Side-chain preferences of a minibinder against a PIN domain-containing protein

The target is a PIN domain-containing protein from Actinomycetes. Its site is largely helical and combines aliphatic and aromatic side chains with several arginines. All structures and binding effects described here are computed predictions, not experimental findings.

Target sequence: MQVYVDGSSLRRYLVDVPGAAEWRAWAATHETSFVTSPLGLMEFHRAADGLDAARRTRAFEVRETIAVRRFSDQAIRTAAMALTVLSPFGALHLGVASSDPEISTLATYDKLLARVAAIYGLTVVSPGSVDGWWER

Starting sequence of the 89-residue binder: MSLSGLLFKALFAFIDSLYGNAAASGKDEEIVEKGRSRVVSELEKVLSEGKKIPTDAFDEIFEVADEAEPDDDPDETADKILEIIRKNQ

A model of the two together, with the target as the first chain:
Amino acid sequence: MQVYVDGSSLRRYLVDVPGAAEWRAWAATHETSFVTSPLGLMEFHRAADGLDAARRTRAFEVRETIAVRRFSDQAIRTAAMALTVLSPFGALHLGVASSDPEISTLATYDKLLARVAAIYGLTVVSPGSVDGWWER
Amino acid sequence: MSLSGLLFKALFAFIDSLYGNAAASGKDEEIVEKGRSRVVSELEKVLSEGKKIPTDAFDEIFEVADEAEPDDDPDETADKILEIIRKNQ
């Protein structure tokens, strides 16, 4: 079973925003199950831009441990259907996470992505947030 | 929206974000806008001709953006993206 991690989750390795401590603690015991996409890797790299050398090094180390799923035709078709509600990046994250049968879980702190992912039947995790927080 | 329309909408949003970040990081605005305009113009041309951009181009373009360093020339990044768009016609 794999966990798709989006840019909002990945940036919590690097910055002290709500949920960051909880993310790091949870991620330490789940990293071997993490997957992302070329979009998520790019968002993570850009989140490290302008940070100090230690945080850029940390981003590099994390990136080496995370499996990458390339986009598929199914992922793009699913993203196209979701664009009526999600931003283009959110739609692409959803498309990858929902199109791979090995992915059962989406980690995100983006409210709208969390809500739509739950409708698509993905388990949503946001360490440090209450269950179902995207409905509130 | 067609698959091609989705690809263009997502790529336009990505290109705007990529070059917006370059401008915000202090790069010369004229050079950044040149690179952006070159990519946008090619995407508009491909779209107006009814051509497709295949799924593989998504991976390749995001990989180019991922590999870009803060010191890289935005116009050279545009060259790489344009090559991907053109070879996938």

The binder faces the target with helices 1 and 3. Each trial mutates the working design, the best binder so far, and is compared with it. Mutations carry forward only where stated.

Trial 1 makes Asp59→Asn in helix 3, where the aspartate forms a salt bridge with target Arg70 and a hydrogen bond to the Phe71 backbone. The mutation is predicted to make the binder bind better, and it enters the working design. Asn59 keeps the hydrogen bond and gives up the salt bridge, while binder Asp56 now pairs with Arg70. A neutral amide may satisfy the backbone without crowding the binder's nearby negative charges.

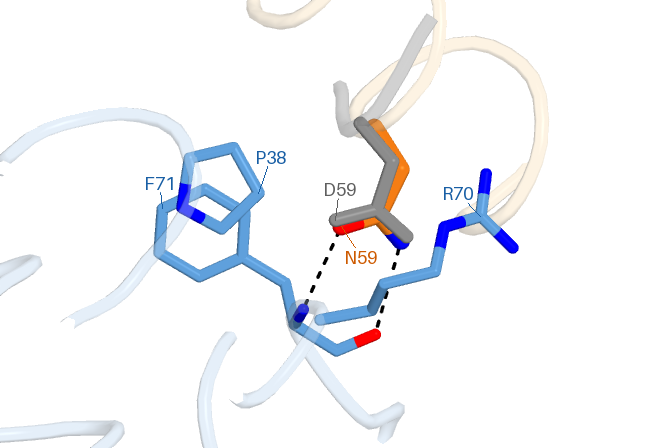
Asp59→Asn beside target Arg70 and Phe71, with the old side chain gray, the new one orange and target residues blue. Here and below, any dashes link polar atoms that lie close in one sampled model; the text goes by what most predictions agree on, which may be fewer bonds.

Trial 2 makes Asp66→Gln in helix 3. The aspartate touches target Leu41 and Met42, hydrogen-bonds to His45 and pairs with Arg63. Predicted binding afterward is about the same. Gln66 retains Leu41 and forms a backbone hydrogen bond with Arg63, suggesting that the charge here is dispensable.

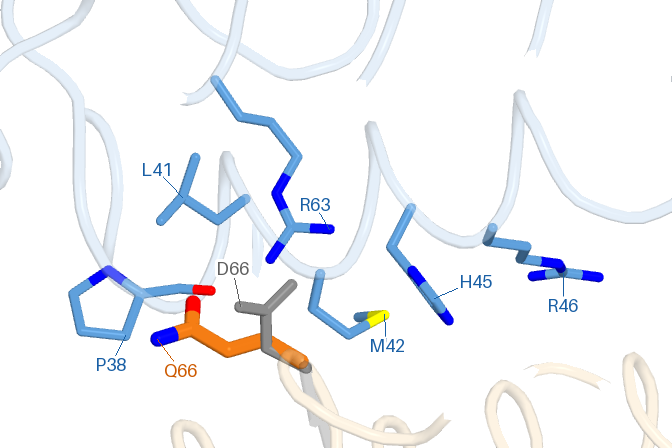
Asp66→Gln near target Leu41, Met42, His45 and Arg63.

Trial 3 makes Lys9→Glu in helix 1, where the lysine grazes target Leu83 and Pro88. In modelled binding, the result is approximate parity with the working design. Glu9 only brushes Pro88, so the position is probably too peripheral for charge reversal to matter.

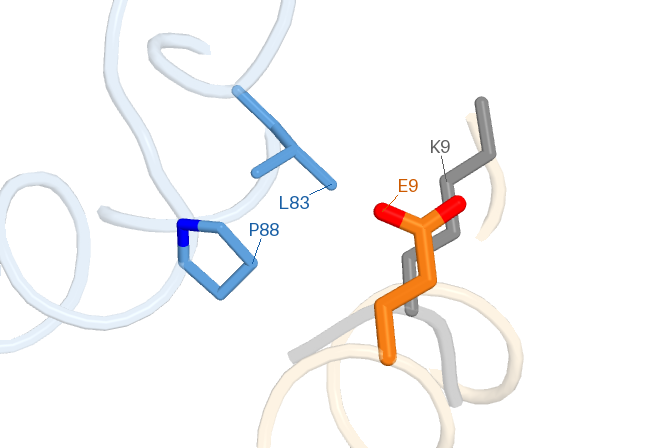
Lys9→Glu near target Leu83 and Pro88.

Trial 4 combines Leu7→Ile/Ala65→Leu. Leu7 in helix 1 rests on target Ile76, and Ala65 in helix 3 has a backbone hydrogen bond with target Arg46. The modelled complex is about as tight as that of the working design. Ile7 meets target Arg77 instead, and Leu65 keeps the backbone bond, which plausibly needs no particular side chain.

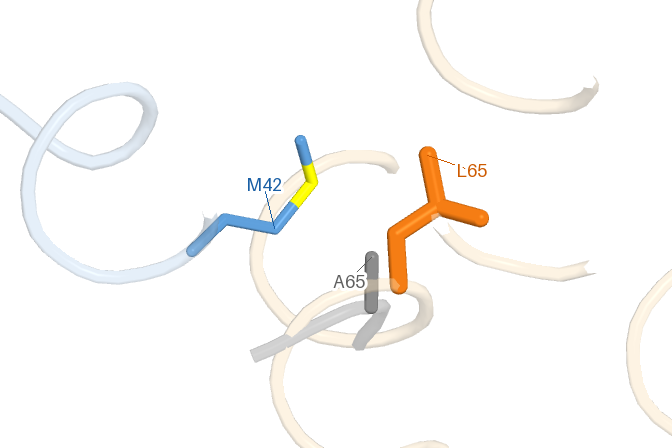
Ala65→Leu beside target Met42.

Trial 5 combines Leu6→Arg/Phe62→Asp. Leu6 in helix 1 contacts target Ala80 and Leu83, while Phe62 in helix 3 lies against target Pro38, Leu39, Phe71 and Leu92. The pair makes predicted binding far worse, and the binder can no longer be placed reliably. Burying charges against nonpolar surfaces is the likely cost, though neither mutation can be singled out.

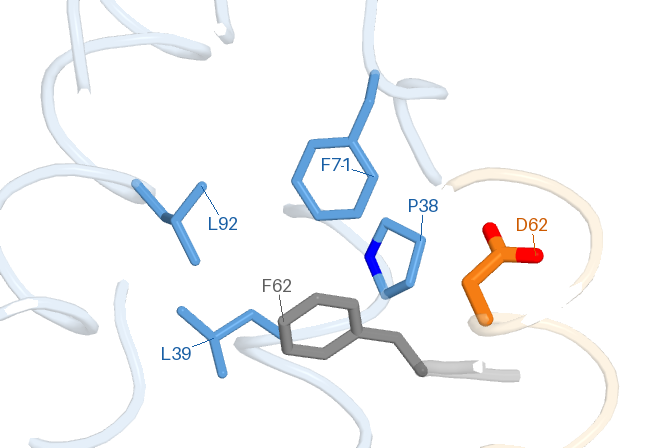
Phe62→Asp with target Pro38, Leu39, Phe71 and Leu92.

Trial 6 combines Asn59→Gly/Asp66→Leu. Asn59 lies against target Arg70 and bonds to the Phe71 backbone, and Asp66 engages target Leu41, Met42, His45 and Arg63. Computed binding afterward is far weaker. Gly59 holds no lasting contact, while Leu66 touches target Pro38, Leu41 and Met42 without polar bonds. Since position 66 tolerates glutamine, suspicion falls on glycine, which lacks a side chain and tends to destabilize helices, but the effects are not separated.

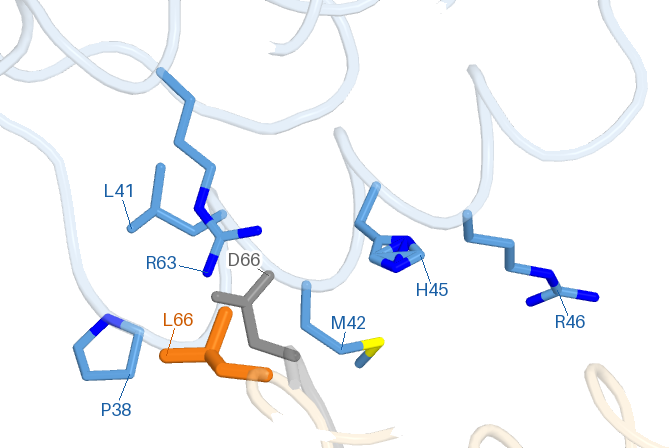
Asp66→Leu near target Pro38, Leu41, Met42, His45 and Arg63.

Trial 7 combines Ser17→Asp/Thr55→Val. Ser17 in helix 1 touches target Phe89, and Thr55 in helix 3 contacts target Ser72 and Ile76 and hydrogen-bonds to Asp73. For binding, the predicted result is near parity with the working design. Asp17 forms a backbone hydrogen bond with target Arg46, and Val55 rests against target Phe71, Ser72, Asp73 and Ile76. Valine resembles threonine in shape, and its packing may offset the lost hydrogen bond.

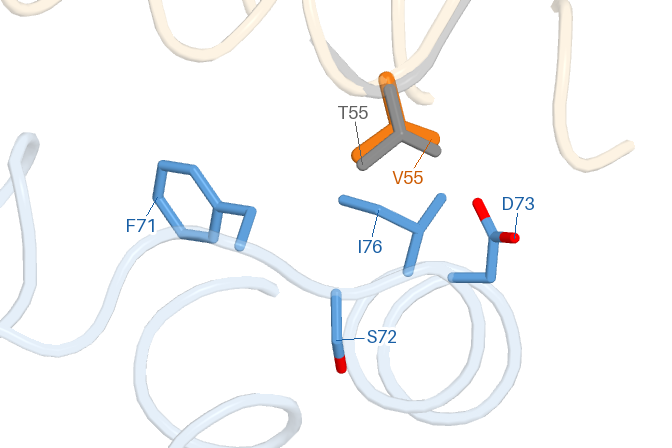
Thr55→Val with target Phe71, Ser72, Asp73 and Ile76.

Trial 8 makes Leu3→Trp in helix 1, where the leucine leans on target Arg77. The variant is expected to bind about as tightly as the working design. Trp3 also reaches target Asp73 and Ile76, but binder Ala13, Ser17 and Phe58 lose contacts, which may cancel any benefit of the large ring.

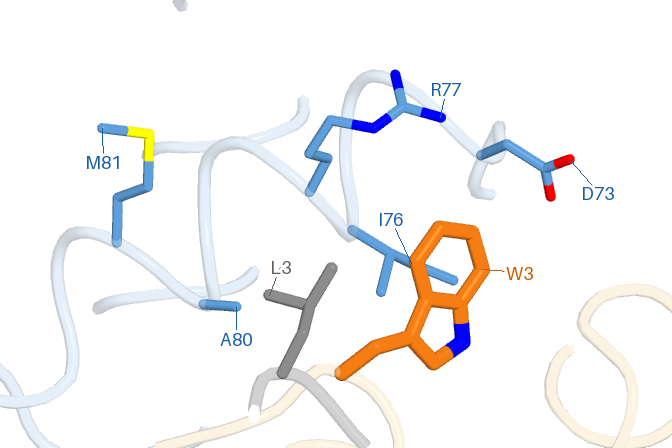
Leu3→Trp near target Asp73, Ile76 and Arg77.

Trial 9 makes Leu47→Asn in helix 2, where the leucine has no persistent target contact. The mutation makes no appreciable difference to predicted binding. Asn47 also stays clear of the target, which probably explains the tolerance.

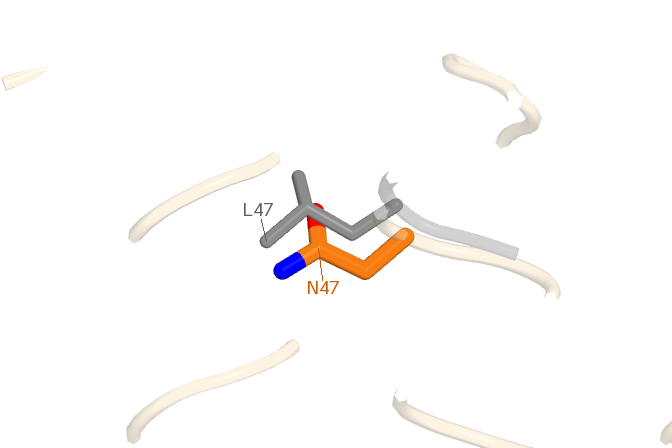
Leu47→Asn, with no target residue near enough to draw.

Trial 10 makes Glu63→Leu in helix 3, where the glutamate forms a salt bridge with target Arg70. Modelled binding afterward is essentially the same. Leu63 only skims Arg70, whose pairing with binder Asp56 may make another acidic partner unnecessary.

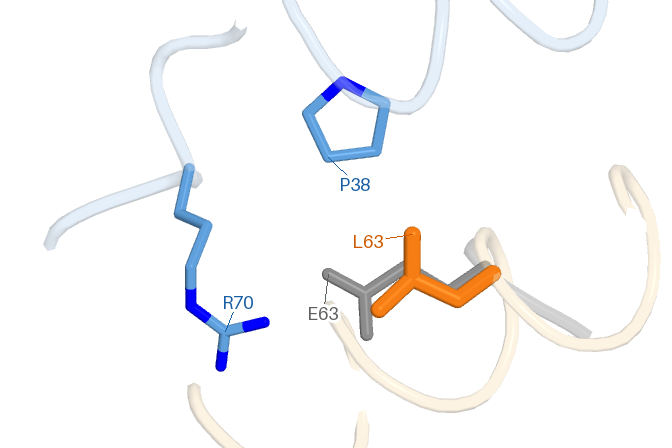
Glu63→Leu near target Pro38 and Arg70.

Trial 11 makes Asn21→Gln in helix 1, where the asparagine rests against target Arg46. Computed binding comes out roughly level with the working design. Gln21 keeps that contact, so a slightly longer amide seems to serve equally well.

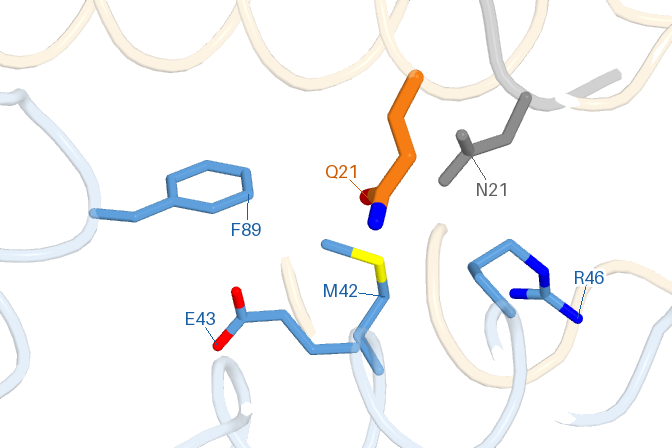
Asn21→Gln near target Met42, Glu43, Arg46 and Phe89.

Trial 12 makes Glu60→Tyr in helix 3, where the glutamate just reaches target Arg70. The predicted complex holds about as tightly as that of the working design. Tyr60 is similarly marginal, and its ring apparently finds little surface to cover.

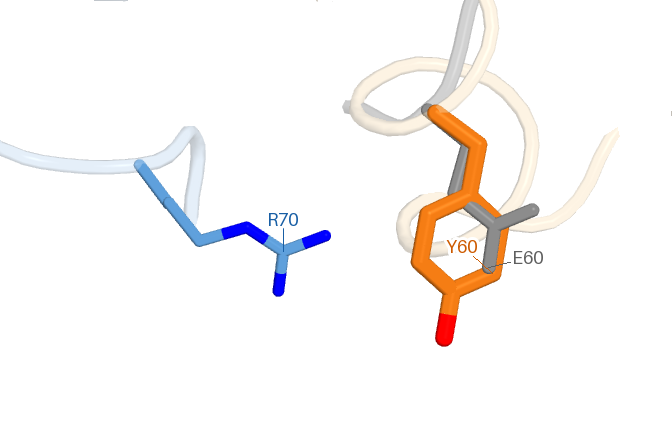
Glu60→Tyr beside target Arg70.

Trial 13 makes Asn59→Ile, replacing the amide that lies against target Arg70 and Phe71 and bonds to the latter's backbone. The mutation is predicted to make the binder bind far worse, and no reliable bound arrangement emerges. Isoleucine's branched side chain cannot hydrogen-bond and may fit poorly. Together with the aspartate and glycine variants, this suggests that the target backbone here prefers a small polar partner.

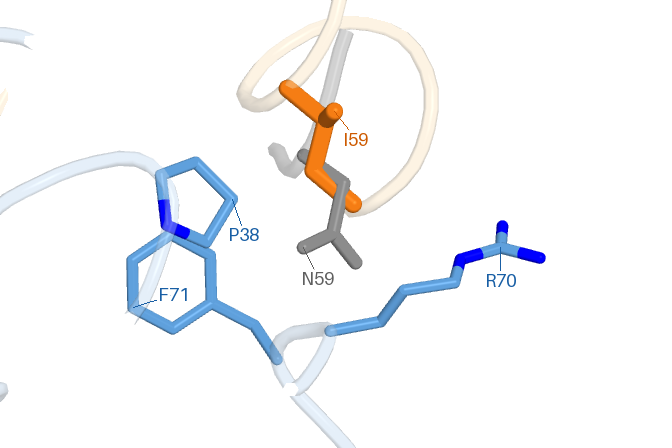
Asn59→Ile with target Pro38, Arg70 and Phe71.

Trial 14 makes Leu6→Phe in helix 1, where the leucine touches target Ala80 and Leu83. Predicted binding afterward is far stronger, and the mutation joins the working design. Phe6 keeps those contacts and adds target Ile76, Ala79, Pro88, Ala91 and Leu92. The ring probably fills a nonpolar hollow, lined partly by small alanines, that leucine occupies incompletely.

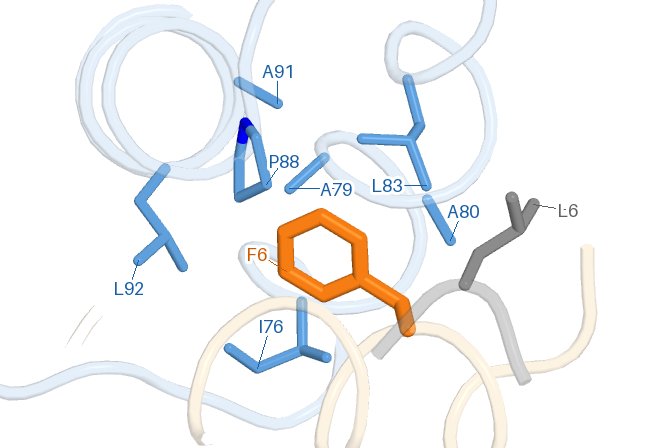
Leu6→Phe among target Ile76, Ala79, Ala80, Leu83, Pro88, Ala91 and Leu92.

Trial 15 makes Asp56→Trp in helix 3, where the aspartate forms a salt bridge with target Arg70. In modelled binding, the result is a loss relative to the working design. Trp56 hardly reaches Arg70. The missing charge pair may contribute, but it also disappears without penalty in trials 7 and 12, so the contacts are an incomplete explanation.

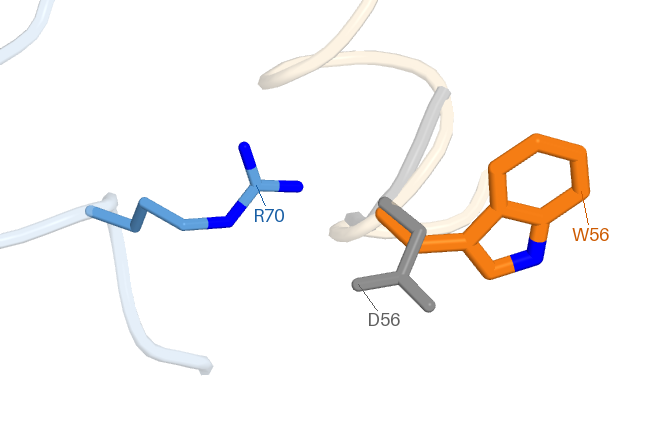
Asp56→Trp beside target Arg70.

Trial 16 combines Phe6→Leu/Phe62→Tyr. Phe6 occupies the nonpolar patch just described, and Phe62 contacts target Pro38, Leu39 and Phe71. The computed complex is far less tight than that of the working design. Leu6 falls short of target Pro88, Ala91 and Leu92, whereas Tyr62 keeps its predecessor's partners. Reversing trial 14 could account for the loss, leaving the effect of the tyrosine hydroxyl unresolved.

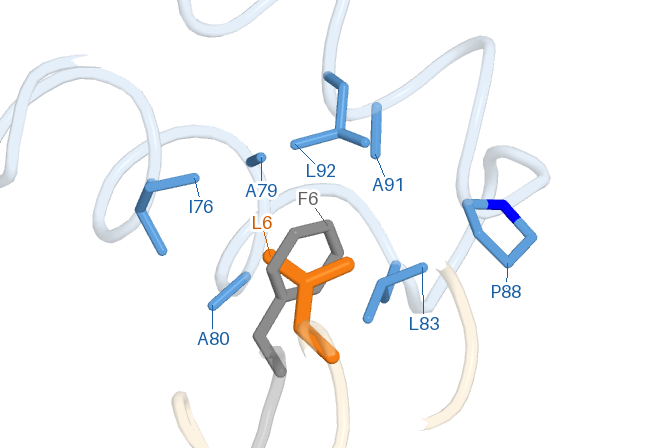
Phe6→Leu near target Ala80, Leu83, Pro88, Ala91 and Leu92.

Trial 17 makes Ala65→Val in helix 3, where the alanine has a backbone hydrogen bond with target Arg46. The mutation leaves predicted binding about where it was. Val65 meets target Met42, while binder residues 65 and 68 lose their backbone bonds with Arg46, possibly an even exchange of polar for nonpolar contact.

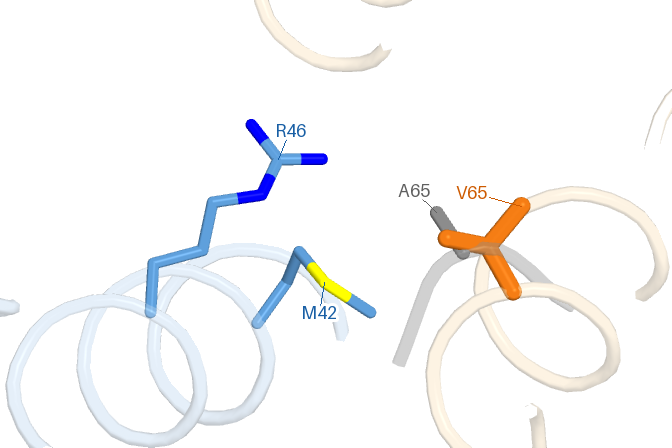
Ala65→Val near target Met42 and Arg46.

Trial 18 combines Leu3→Pro/Phe14→Leu in helix 1. Leu3 now touches target Asp73, Ile76 and Arg77, and Phe14 touches target Met42 and Phe89. Modelled binding afterward is stronger, and both mutations are kept. Pro3 retains only Arg77 and Leu14 only Phe89, but binder Ala13 and Phe62 also reach Phe89, and binder Glu69 hydrogen-bonds to target His45. Proline often suits a helix's first turn, and the smaller leucine may let its neighbors close around Phe89. Neither can be credited alone.

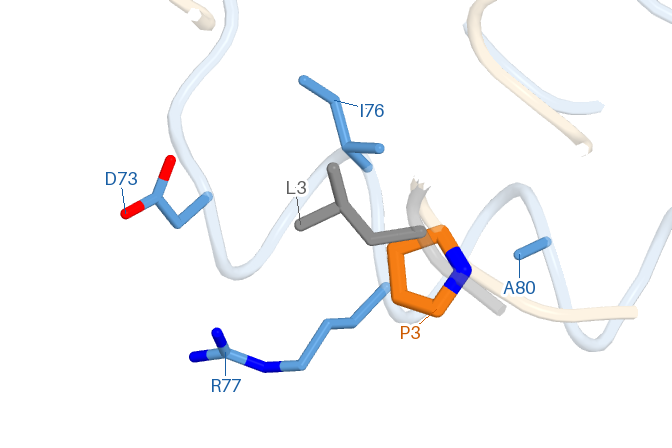
Leu3→Pro near target Asp73, Ile76, Arg77 and Ala80.

The best design overall carries Leu3→Pro/Leu6→Phe/Phe14→Leu/Asp59→Asn. It is predicted to bind far better than the start, with a confidently modelled interface.

Final sequence: MSPSGFLFKALFALIDSLYGNAAASGKDEEIVEKGRSRVVSELEKVLSEGKKIPTDAFNEIFEVADEAEPDDDPDETADKILEIIRKNQ

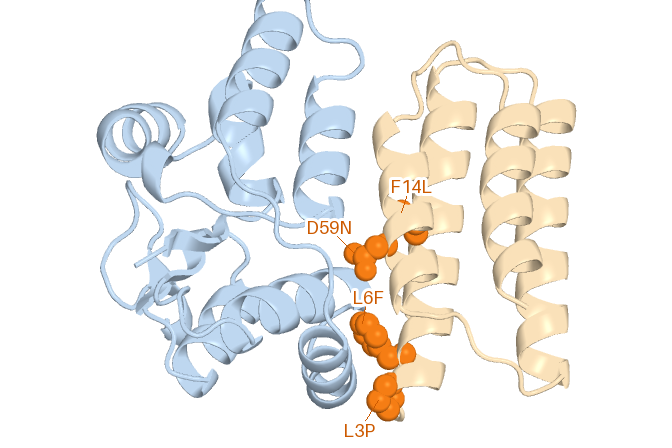
The final complex, with the target pale blue, the binder pale orange and side chains that differ from the start as orange spheres.

The predictions favor a binder that covers the target's nonpolar surface from both helices. Position 6 does best with phenylalanine, which reaches target Pro88, Ala91 and Leu92. Binder Phe58 and Phe62 cover target Phe71 and Leu92, although neither is varied alone, and Pro3 and Leu14 are favored as a pair. At the polar edge, position 59 prefers a small neutral amide that bonds to the target Phe71 backbone, and position 56 does better with aspartate than tryptophan beside target Arg70.

Binder positions 7, 9, 17, 21, 47, 55, 60, 63 and 65 accept the substitutions tried with little predicted change, and position 66 accepts glutamine. The predictions argue against shrinking Phe6, placing charges at positions 6 and 62 together, or removing the hydrogen-bonding side chain at position 59.